Changing a nanobody against a bacterial adhesin domain

The target, a bacterial auto-transporter adhesin head GIN domain-containing protein: MKKSRHFGLVILICFLTVGMGNMGESGVIDIPEPEKNYTATLVDQTDVSIDLEKFSFEGRTYFIGKLGRAEISIDFGKIDSVLFILQNDHVKAKINLKDGKALEILIDKGKNCYGISSFGNVRIEVQDIKKITLHGCEKGQSLQNNADQ

The starting binder, a 124-residue nanobody (VHH): QVQLVESGGGLVQAGGSLKVSCAASGRTSDILVTAWFRQAPGKEREFVSGINRHGYTNYADSVKGRFTISRDNTKNTVSLQMDSLKPEDTAVYYCAAPTFLLGFSVDPSEYDYWGQGTQVTVSS

In silico complex, binder last:
């Protein structure tokens, strides 16, 4: 009972503040609010490059997939870059970790990644992604590829 | 789209030190790994050292403890400090970068961008 009352109050406040047409506008891609603000460069399968803020996998700041028969989650904070290879009914994610190690996991091809570009909100299925380069959590860094040191 | 230029080669006495540098230009944000290779006369190119964007390094066994790879992201340069040089270190030194590579590779065919090379000669 207590959780439903607080949830209802929050929803009411949001509706009153959004009445000026921000949330719920027709044609706006809704972006999940991830736990941390990761920036990334995403290259799609047609070689279009997009720089993103609030990058997420299904609203999360970790990838989930199969490592053999196990399900594994890989935190974005450990990841340098990912190459995605579409196979029949899944995507093979080849992951470079920041410490120089590598692993491969299988991700459902219909899962979505999200982010905010300079031109608007982005949603893309993993099957349409070629490569992701993660730039870490933004604390005074430029999206123009300031090197991490 | 990426150009690599080596500098700093030369002649040095055995036991001496030399620093070679690799300057990158073009789409340098696409460079995830930079590696040094060397080629002695009559030999195949061999991996010397590599560094990723986060500063993690790898070294060939023959140079561990003598060579130090480093990067300066503000100048888009990767440098190789070579100490305790031996005549066996005489070679043309090349910097290289891949389009994409898992970890580091000793295989030159995994690297797409190459510099022109800089000669290092170690006299006895």
């Amino acid at each position: 009972m207590k959780k439903s009352r607080h949830f209802g109050l929050v929803i009411l406040i949001c509706f009153l503040t959004v009445g000026m047409g921000n949330m719920g506008e027709s044609g706006v891609i809704d972006i999940p609010e991830p736990e941390k603000n990761y920036t990334a460069t995403l290259v799609d399968q047609t070689d279009v490059s997009i720089d993103l803020e609030k990058f997420s996998f299904e609203g999360r700041t970790y990838f989930i997939g199969k490592l053999g028969r196990a399900e594994i989650s890989i935190d974005f904070g450990k990841i340098d870059s990912v190459l995605f290879i579409l196979q029949n009914d899944h995507v093979k994610a080849k992951i470079n970790l920041k410490d120089g190690k590598a692993l491969e996991i299988l991700i459902d091809k219909g899962k979505n990644c999200y982010g905010i570009s300079s031109f608007g909100n982005v949603r893309i299925e993993v099957q349409d992604i070629k490569k992701i380069t993660l730039h870490g959590c933004e604390k005074g860094q430029s999206l123009q590829n300031n090197a991490d040191q | 789209q990426v150009q690599l230029v080596e500098s700093g080669g030369g002649l040095v006495q055995a036991g001496g030190s030399l620093k070679v540098s690799c300057a990158a230009s073009g789409r340098t944000s696409d460079i995830l790994v930079t590696a040094w290779f060397r080629q002695a006369p009559g030999k195949e190119r061999e991996f010397v050292s590599g560094i990723n964007r986060h500063g993690y390094t790898n070294y060939a066994d023959s140079v561990k403890g003598r060579f130090t790879i480093s990067r300066d992201n503000t100048k888009n340069t990767v440098s190789l400090q070579m100490d305790s040089l031996k005549p066996e270190d005489t070679a043309v030194y090349y910097c290289a970068a891949p389009t994409f590579l898992l970890g580091f590779s000793v295989d030159p065919s995994e690297y797409d961008y190459w510099g022109q090379g800089t000669q290092v000669t170690v006299s006895s």

The site lies mostly on target strands, around D80 to L83, K94 to L97, G100, K131 and T133, with K98 and D99 in a loop. Numbering runs sequentially along each chain and follows no antibody scheme. All structures and binding effects here are computed, not measured, and may be mistaken.

At the start, the binder's CDR2 surrounds target D80 and K98. Binder R53 forms a salt bridge with D80, H54 hydrogen bonds to that same aspartate, and N52 hydrogen bonds to the K98 backbone. In CDR3, binder F100 rests on target V82, L83 and K131, while the backbones of binder L101 and G103 hydrogen bond to target N96. Each step changes the binder and is compared with the reference, the best design up to that point.

Step 1. With S29F in CDR1, the predicted interface is about as good as that of the reference. The serine has no steady contact, whereas the phenylalanine lies against target H135. Aromatic rings can pack well on histidine, but this contact at the edge of the site seems to add little. S29 stays.

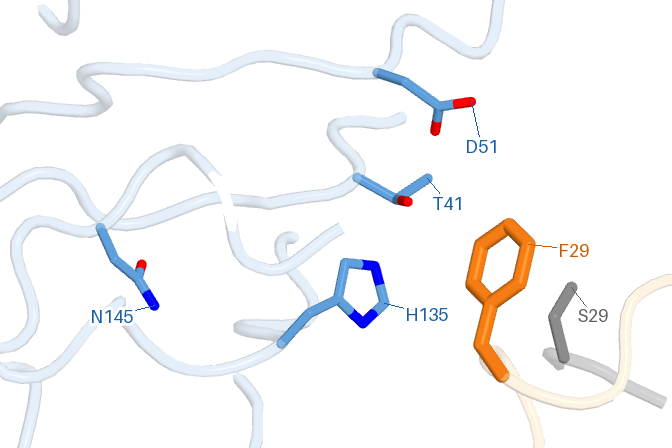
S29F near target H135, with the old side chain gray, the new one orange and target residues blue. Throughout, dashed lines are the polar contacts of just the one model drawn; a bond that most other predictions lack is treated as absent in the text.

Step 2. L102W in CDR3 is predicted to weaken binding. The leucine fits against target K94, I95, N96 and A102, and with tryptophan the complex can no longer be modelled reliably. My inference is that the large, rigid indole does not fit a surface that accommodates leucine. The change is dropped.

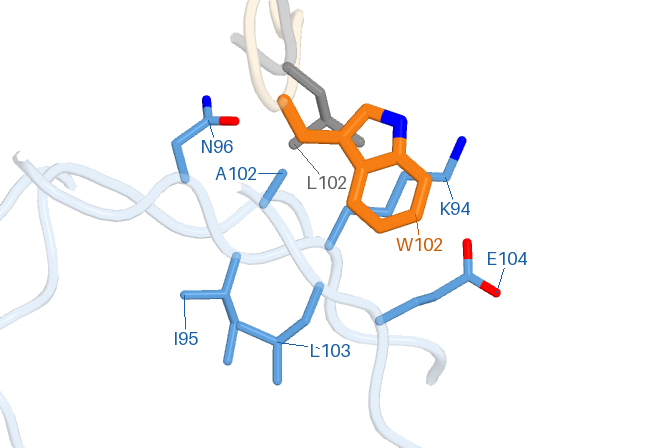
L102W with target K94, I95, N96 and A102.

Step 3. Together, S29G in CDR1, Y56H in CDR2 and T99N in CDR3 make for a worse predicted binder. In the reference, binder Y56 covers target K98 and D99, binder T99 grazes target K131, and S29 makes no lasting contact. The variant has no dependable pose. A smaller ring at 56 could cover less of the target loop, but the changes cannot be separated, and none is kept.

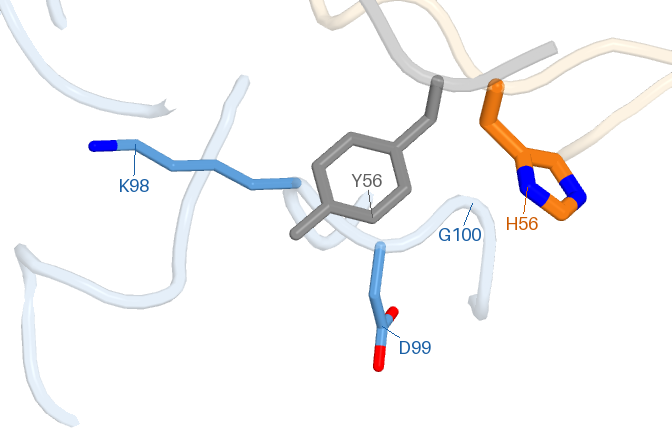
Y56H beside target K98, D99 and G100.

Step 4. As I read the prediction, H54Q in CDR2 is a loss for binding. The histidine hydrogen bonds to target D80 and packs against both D80 and K98, while the glutamine variant finds no convincing placement. Glutamine can also donate a hydrogen bond, so the flat ring and its fixed geometry probably matter too. H54 stays.

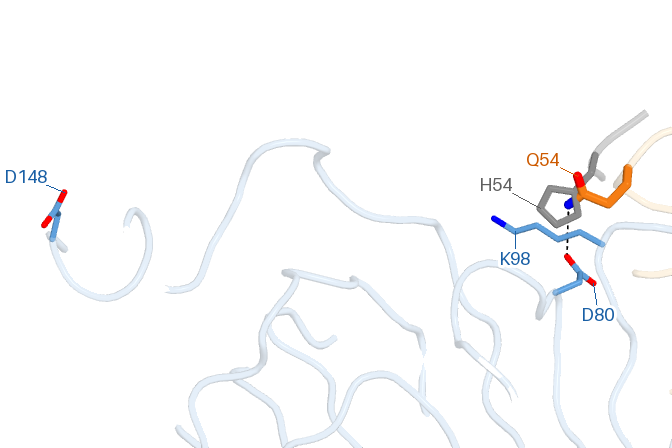
H54Q with target D80 and K98.

Step 5. For G103E in CDR3, the computed consequence for complex formation is a loss. The glycine hydrogen bonds to target N96 through its backbone, and with glutamate the binding mode becomes uncertain. Glycine allows close approach and unusual backbone angles, either of which a long, charged side chain might spoil. The glycine is retained.

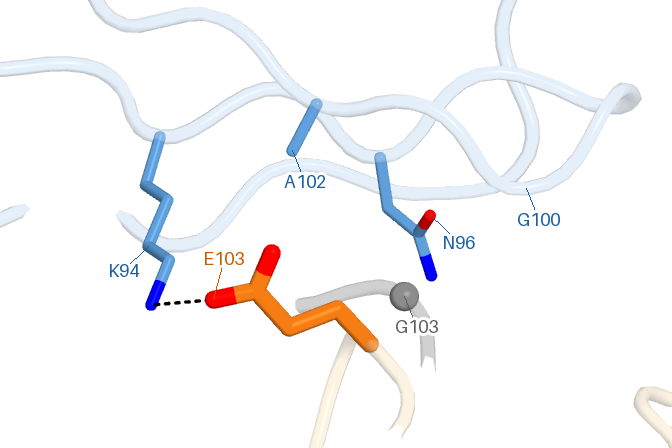
G103E near target K94, N96, G100 and A102.

Step 6. Combining H54Y in CDR2 with L101H and L102K in CDR3 gives a predicted interface worse than the reference's. These changes touch the binder's contact with target D80, a backbone bond to target N96, and the packing around target K94. No trustworthy pose emerges. Putting a lysine near K94 could cause repulsion, but any of the three might be responsible, and all are discarded.

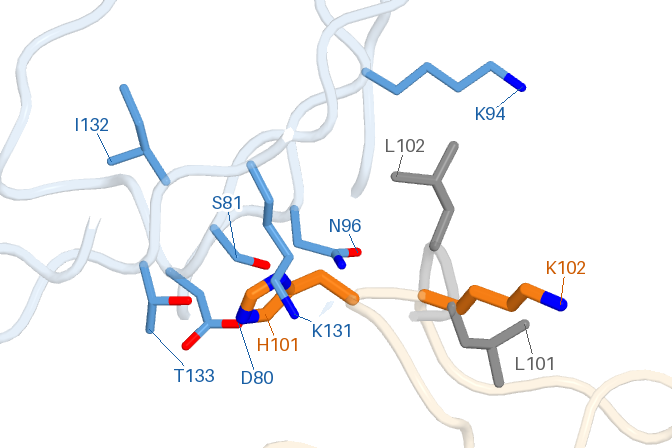
L102K and L101H, laid onto the earlier design's pose, with target D80, K94, N96 and K131.

Step 7. In the calculations, F104D in CDR3 strengthens binding. The phenylalanine has no steady contact, and the aspartate only brushes target G100. Meanwhile, binder Y56 moves its packing from target K98 to G100. Those contacts hardly explain the gain. Shedding an unused hydrophobic ring may help, as may adding negative charge near a lysine-rich site, though no new salt bridge appears. D104 enters the reference.

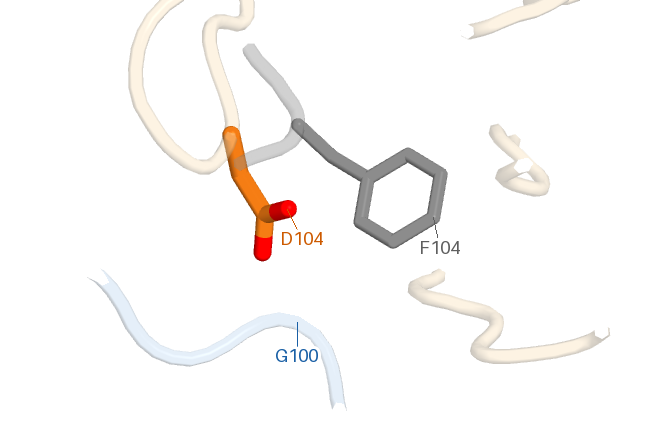
F104D next to target G100.

Step 8. Against this target, T99Y in CDR3 makes for a weaker binder in the model. The threonine just reaches target K131, whereas the tyrosine packs against K130 and K131 and forms a backbone hydrogen bond to K131. Binder Y56 also swaps target G100 for K98, and binder F100 picks up target K94. The added contacts do not account for a loss, though the bulky ring might strain the loop. T99 remains for this round.

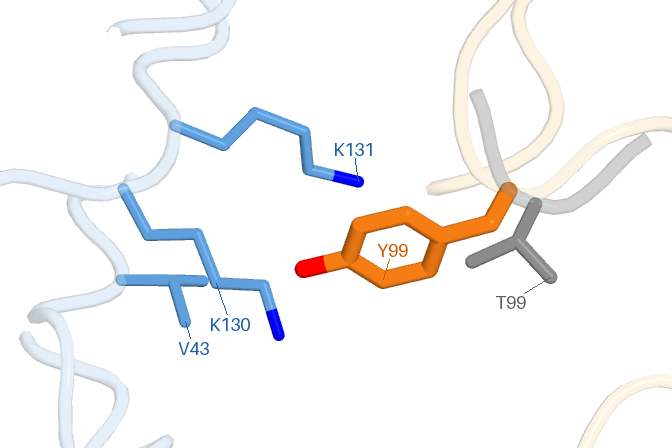
T99Y with target V43, K130 and K131.

Step 9. Taken together, N52W in CDR2 with F100Y and D104H in CDR3 is a large predicted loss. The set replaces the asparagine that bonds to the target K98 backbone, adds a hydroxyl to the ring lying on target V82 and L83, and removes the newly gained aspartate. The variant cannot be placed with confidence. Each change is a plausible culprit, and none is carried forward.

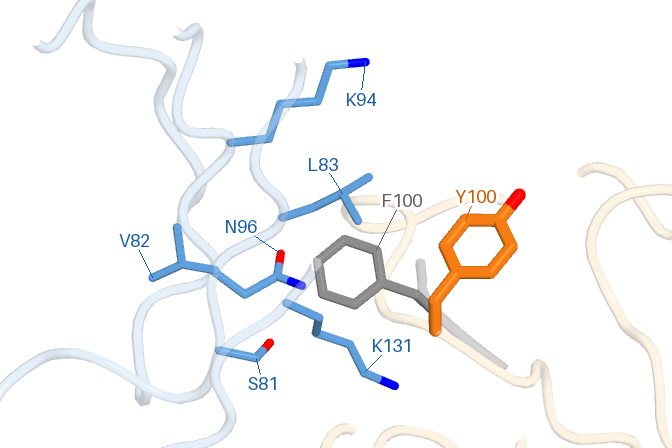
F100Y, laid onto the earlier design's pose, with target V82, L83, K94, N96 and K131.

Step 10. For L32F in CDR1 with T99D and S105V in CDR3, the predicted effect on complex formation is a gain. Binder L32 only skims target D80, S81 and T133, but F32 packs against D80 and N96, and binder F100 now reaches N96 too. Binder D99 loses the threonine's faint touch on target K131, and position 105 has no steady contact before or after.

There are costs: binder R53 gives up its hydrogen bonds to the backbones of target D80 and L134, and binder L102 leaves target K94. The new ring is the most visible explanation for the gain, but this step does not isolate it. All three changes join the reference.

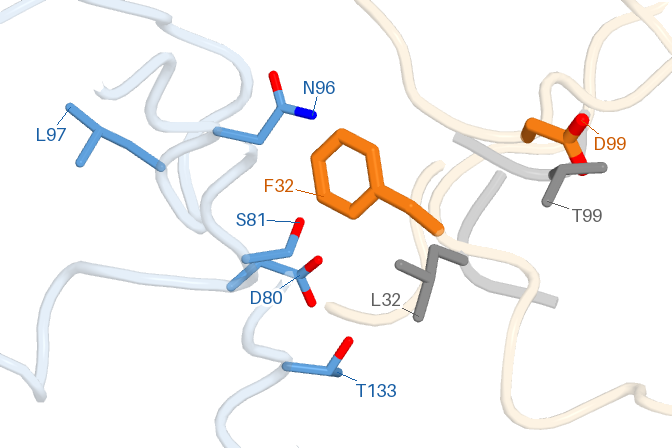
L32F and T99D with target D80, S81, N96, L97 and T133.

Step 11. With P98L at the base of CDR3, the predicted interface is better than that of the reference. Neither residue holds a steady contact with the target, so the contacts offer no explanation. Replacing proline frees the backbone, which may let the loop present its binding residues more comfortably. L98 is carried forward.

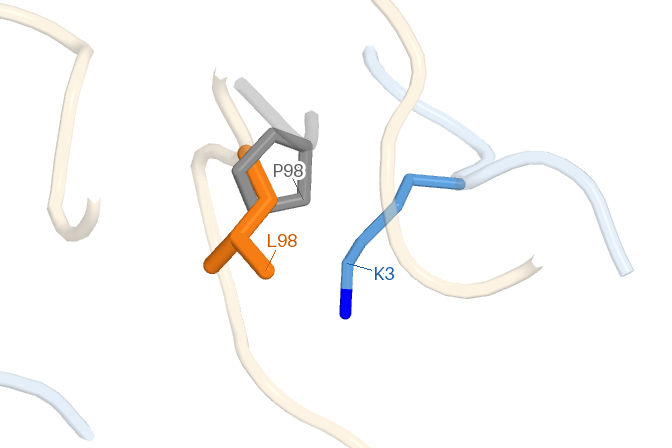
P98L, with the old binder laid onto the new pose, and target K3.

Step 12. F32Y in CDR1, H54Y in CDR2 and S109D in CDR3 are jointly predicted to weaken binding. Binder Y32 keeps the packing on target D80 and N96 and adds a hydrogen bond to the target L97 backbone. Binder Y54 reproduces the histidine's contacts with target D80 and K98, and position 109 stays out of contact. Nothing in these contacts explains the decline, although burying a hydroxyl can cost more than its hydrogen bond returns. The reference stands.

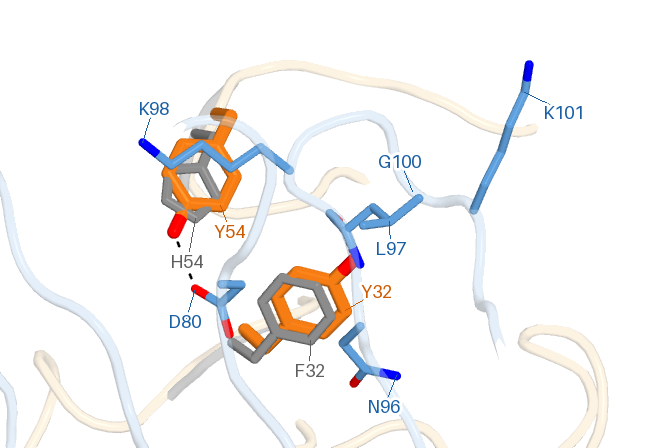
F32Y and H54Y with target D80, N96, L97 and K98.

Step 13. On its own, S109D in CDR3 makes for an essentially unchanged predicted binder. Neither serine nor aspartate engages the target steadily. This suggests that the loss in step 12 comes from one or both tyrosines, without telling us which. S109 stays.

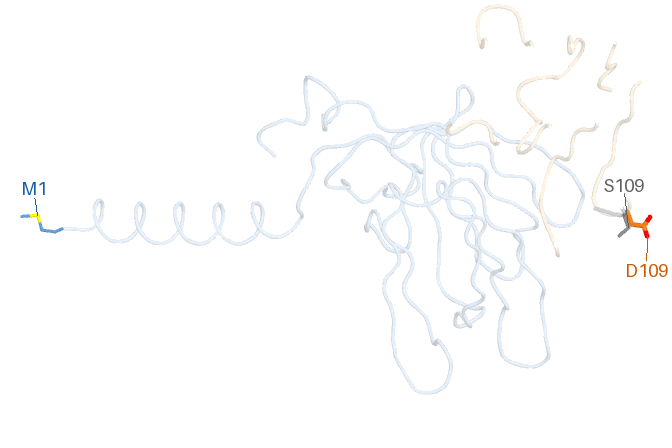
S109D with target M1.

Step 14. The way I see the model, L101T in CDR3 is a large loss for binding. The backbone hydrogen bond to target N96 survives, but the binder's pose shifts. Threonine is shorter, more polar and branched close to the backbone, so it may fail to support the loop as leucine does. A residue that binds through its backbone can still depend on its side chain. L101 is kept.

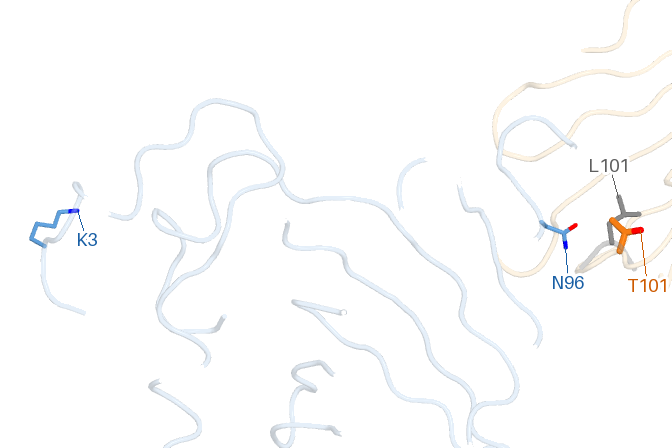
L101T with target K3 and N96.

Step 15. For S109Y in CDR3, complex formation shows no real difference in the prediction. The tyrosine, like the serine, makes no lasting contact. With both an acid and an aromatic tolerated, this position appears to lie outside the working interface. The change is not adopted.

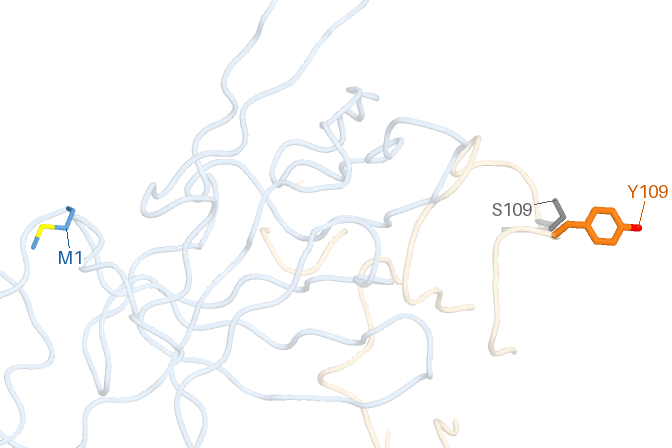
S109Y with target M1.

Step 16. With D99P in CDR3, the predicted interface roughly equals the reference's. In this comparison, both the binder's aspartate and the proline make only glancing contact with target K131. The negative charge at 99 therefore looks dispensable, and the loop seems to tolerate a constrained backbone here. Binder D99 stays.

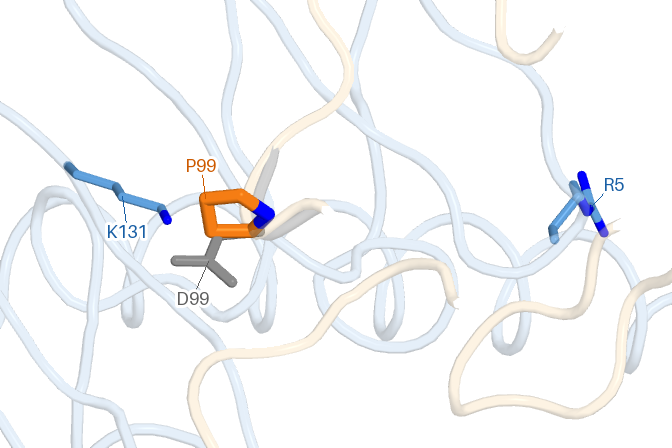
D99P with target R5 and K131.

Step 17. F32I in CDR1 is computed to weaken binding sharply. The phenylalanine packs against target D80 and N96, while the isoleucine only grazes D80, S81 and N96, and the pose shifts. The original leucine also made only light contact, so hydrophobicity alone seems insufficient. A broad, flat ring probably fills this space better. F32 is retained.

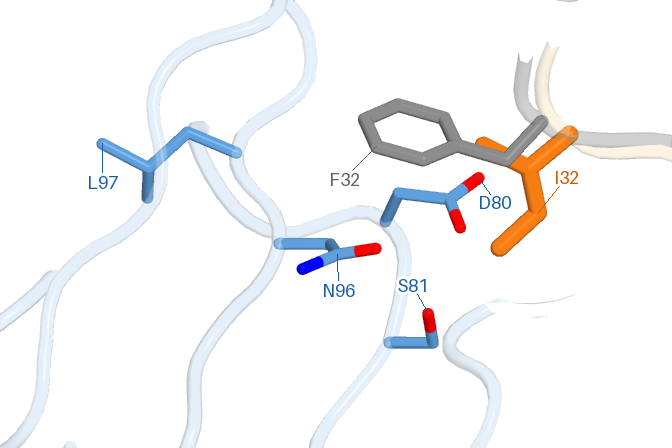
F32I with target D80, S81, N96 and L97.

Step 18. R27P in CDR1 makes for a binder predicted to be about the same. Neither residue contacts the target steadily, and losing the charge while stiffening the backbone has no evident effect. R27 stays.

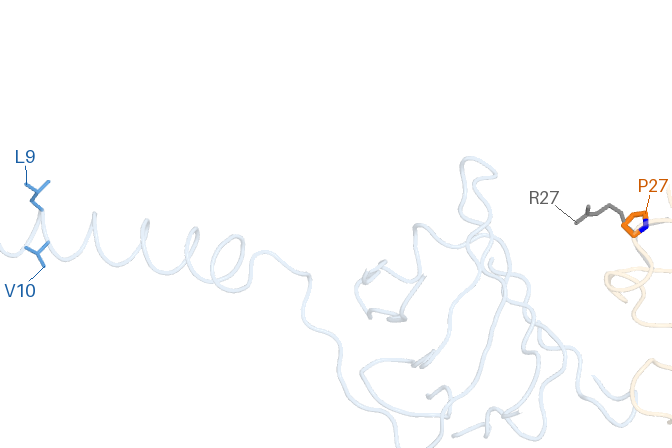
R27P with target L9 and V10.

The best design overall comes from step 11 and carries L32F, P98L, T99D, F104D and S105V. It is predicted to bind far better than the start, with a confidently modelled interface.

Its sequence: QVQLVESGGGLVQAGGSLKVSCAASGRTSDIFVTAWFRQAPGKEREFVSGINRHGYTNYADSVKGRFTISRDNTKNTVSLQMDSLKPEDTAVYYCAALDFLLGDVVDPSEYDYWGQGTQVTVSS

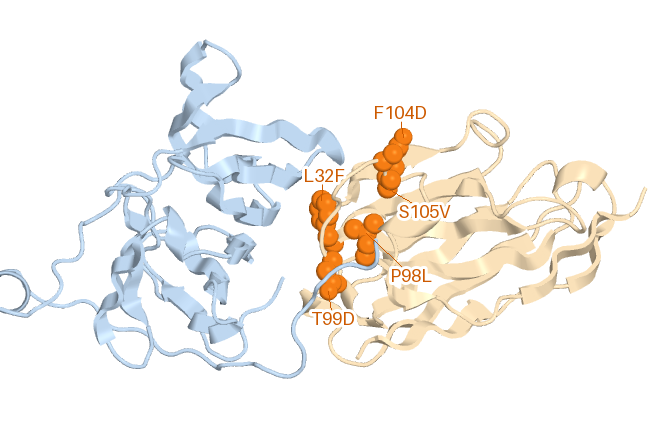
The whole final complex, with the target pale blue, the binder pale orange and side chains that differ from the start as orange spheres.

The predictions favor a binder that closely covers target D80, N96 and the K98 loop. On the binder, that means a phenylalanine at 32 against D80 and N96, and another at 100 across target S81 to L83, K94 and N96. In CDR2, the modelled interface uses R53 for the salt bridge and H54 for hydrogen bonding and packing at target D80, with N52 bonding to the target K98 backbone and Y56 resting on target D99. Of these CDR2 residues, only H54 is tested alone.

In CDR3, the predictions favor leucine at 101, whose backbone bonds to target N96, along with leucine at 102 and glycine at 103. They also prefer leucine to proline at 98 and aspartate to phenylalanine at 104, although neither position makes substantial contact. Binder positions 27, 29 and 109 tolerate the single changes tried.

The changes to avoid, by these predictions, are isoleucine at 32, glutamine at 54, tyrosine at 99, threonine at 101, tryptophan at 102, glutamate at 103, and tyrosines at 32 and 54 together. Extra contacts do not reliably improve predicted binding at this site, where a close fit and a well-supported CDR3 appear to count for more.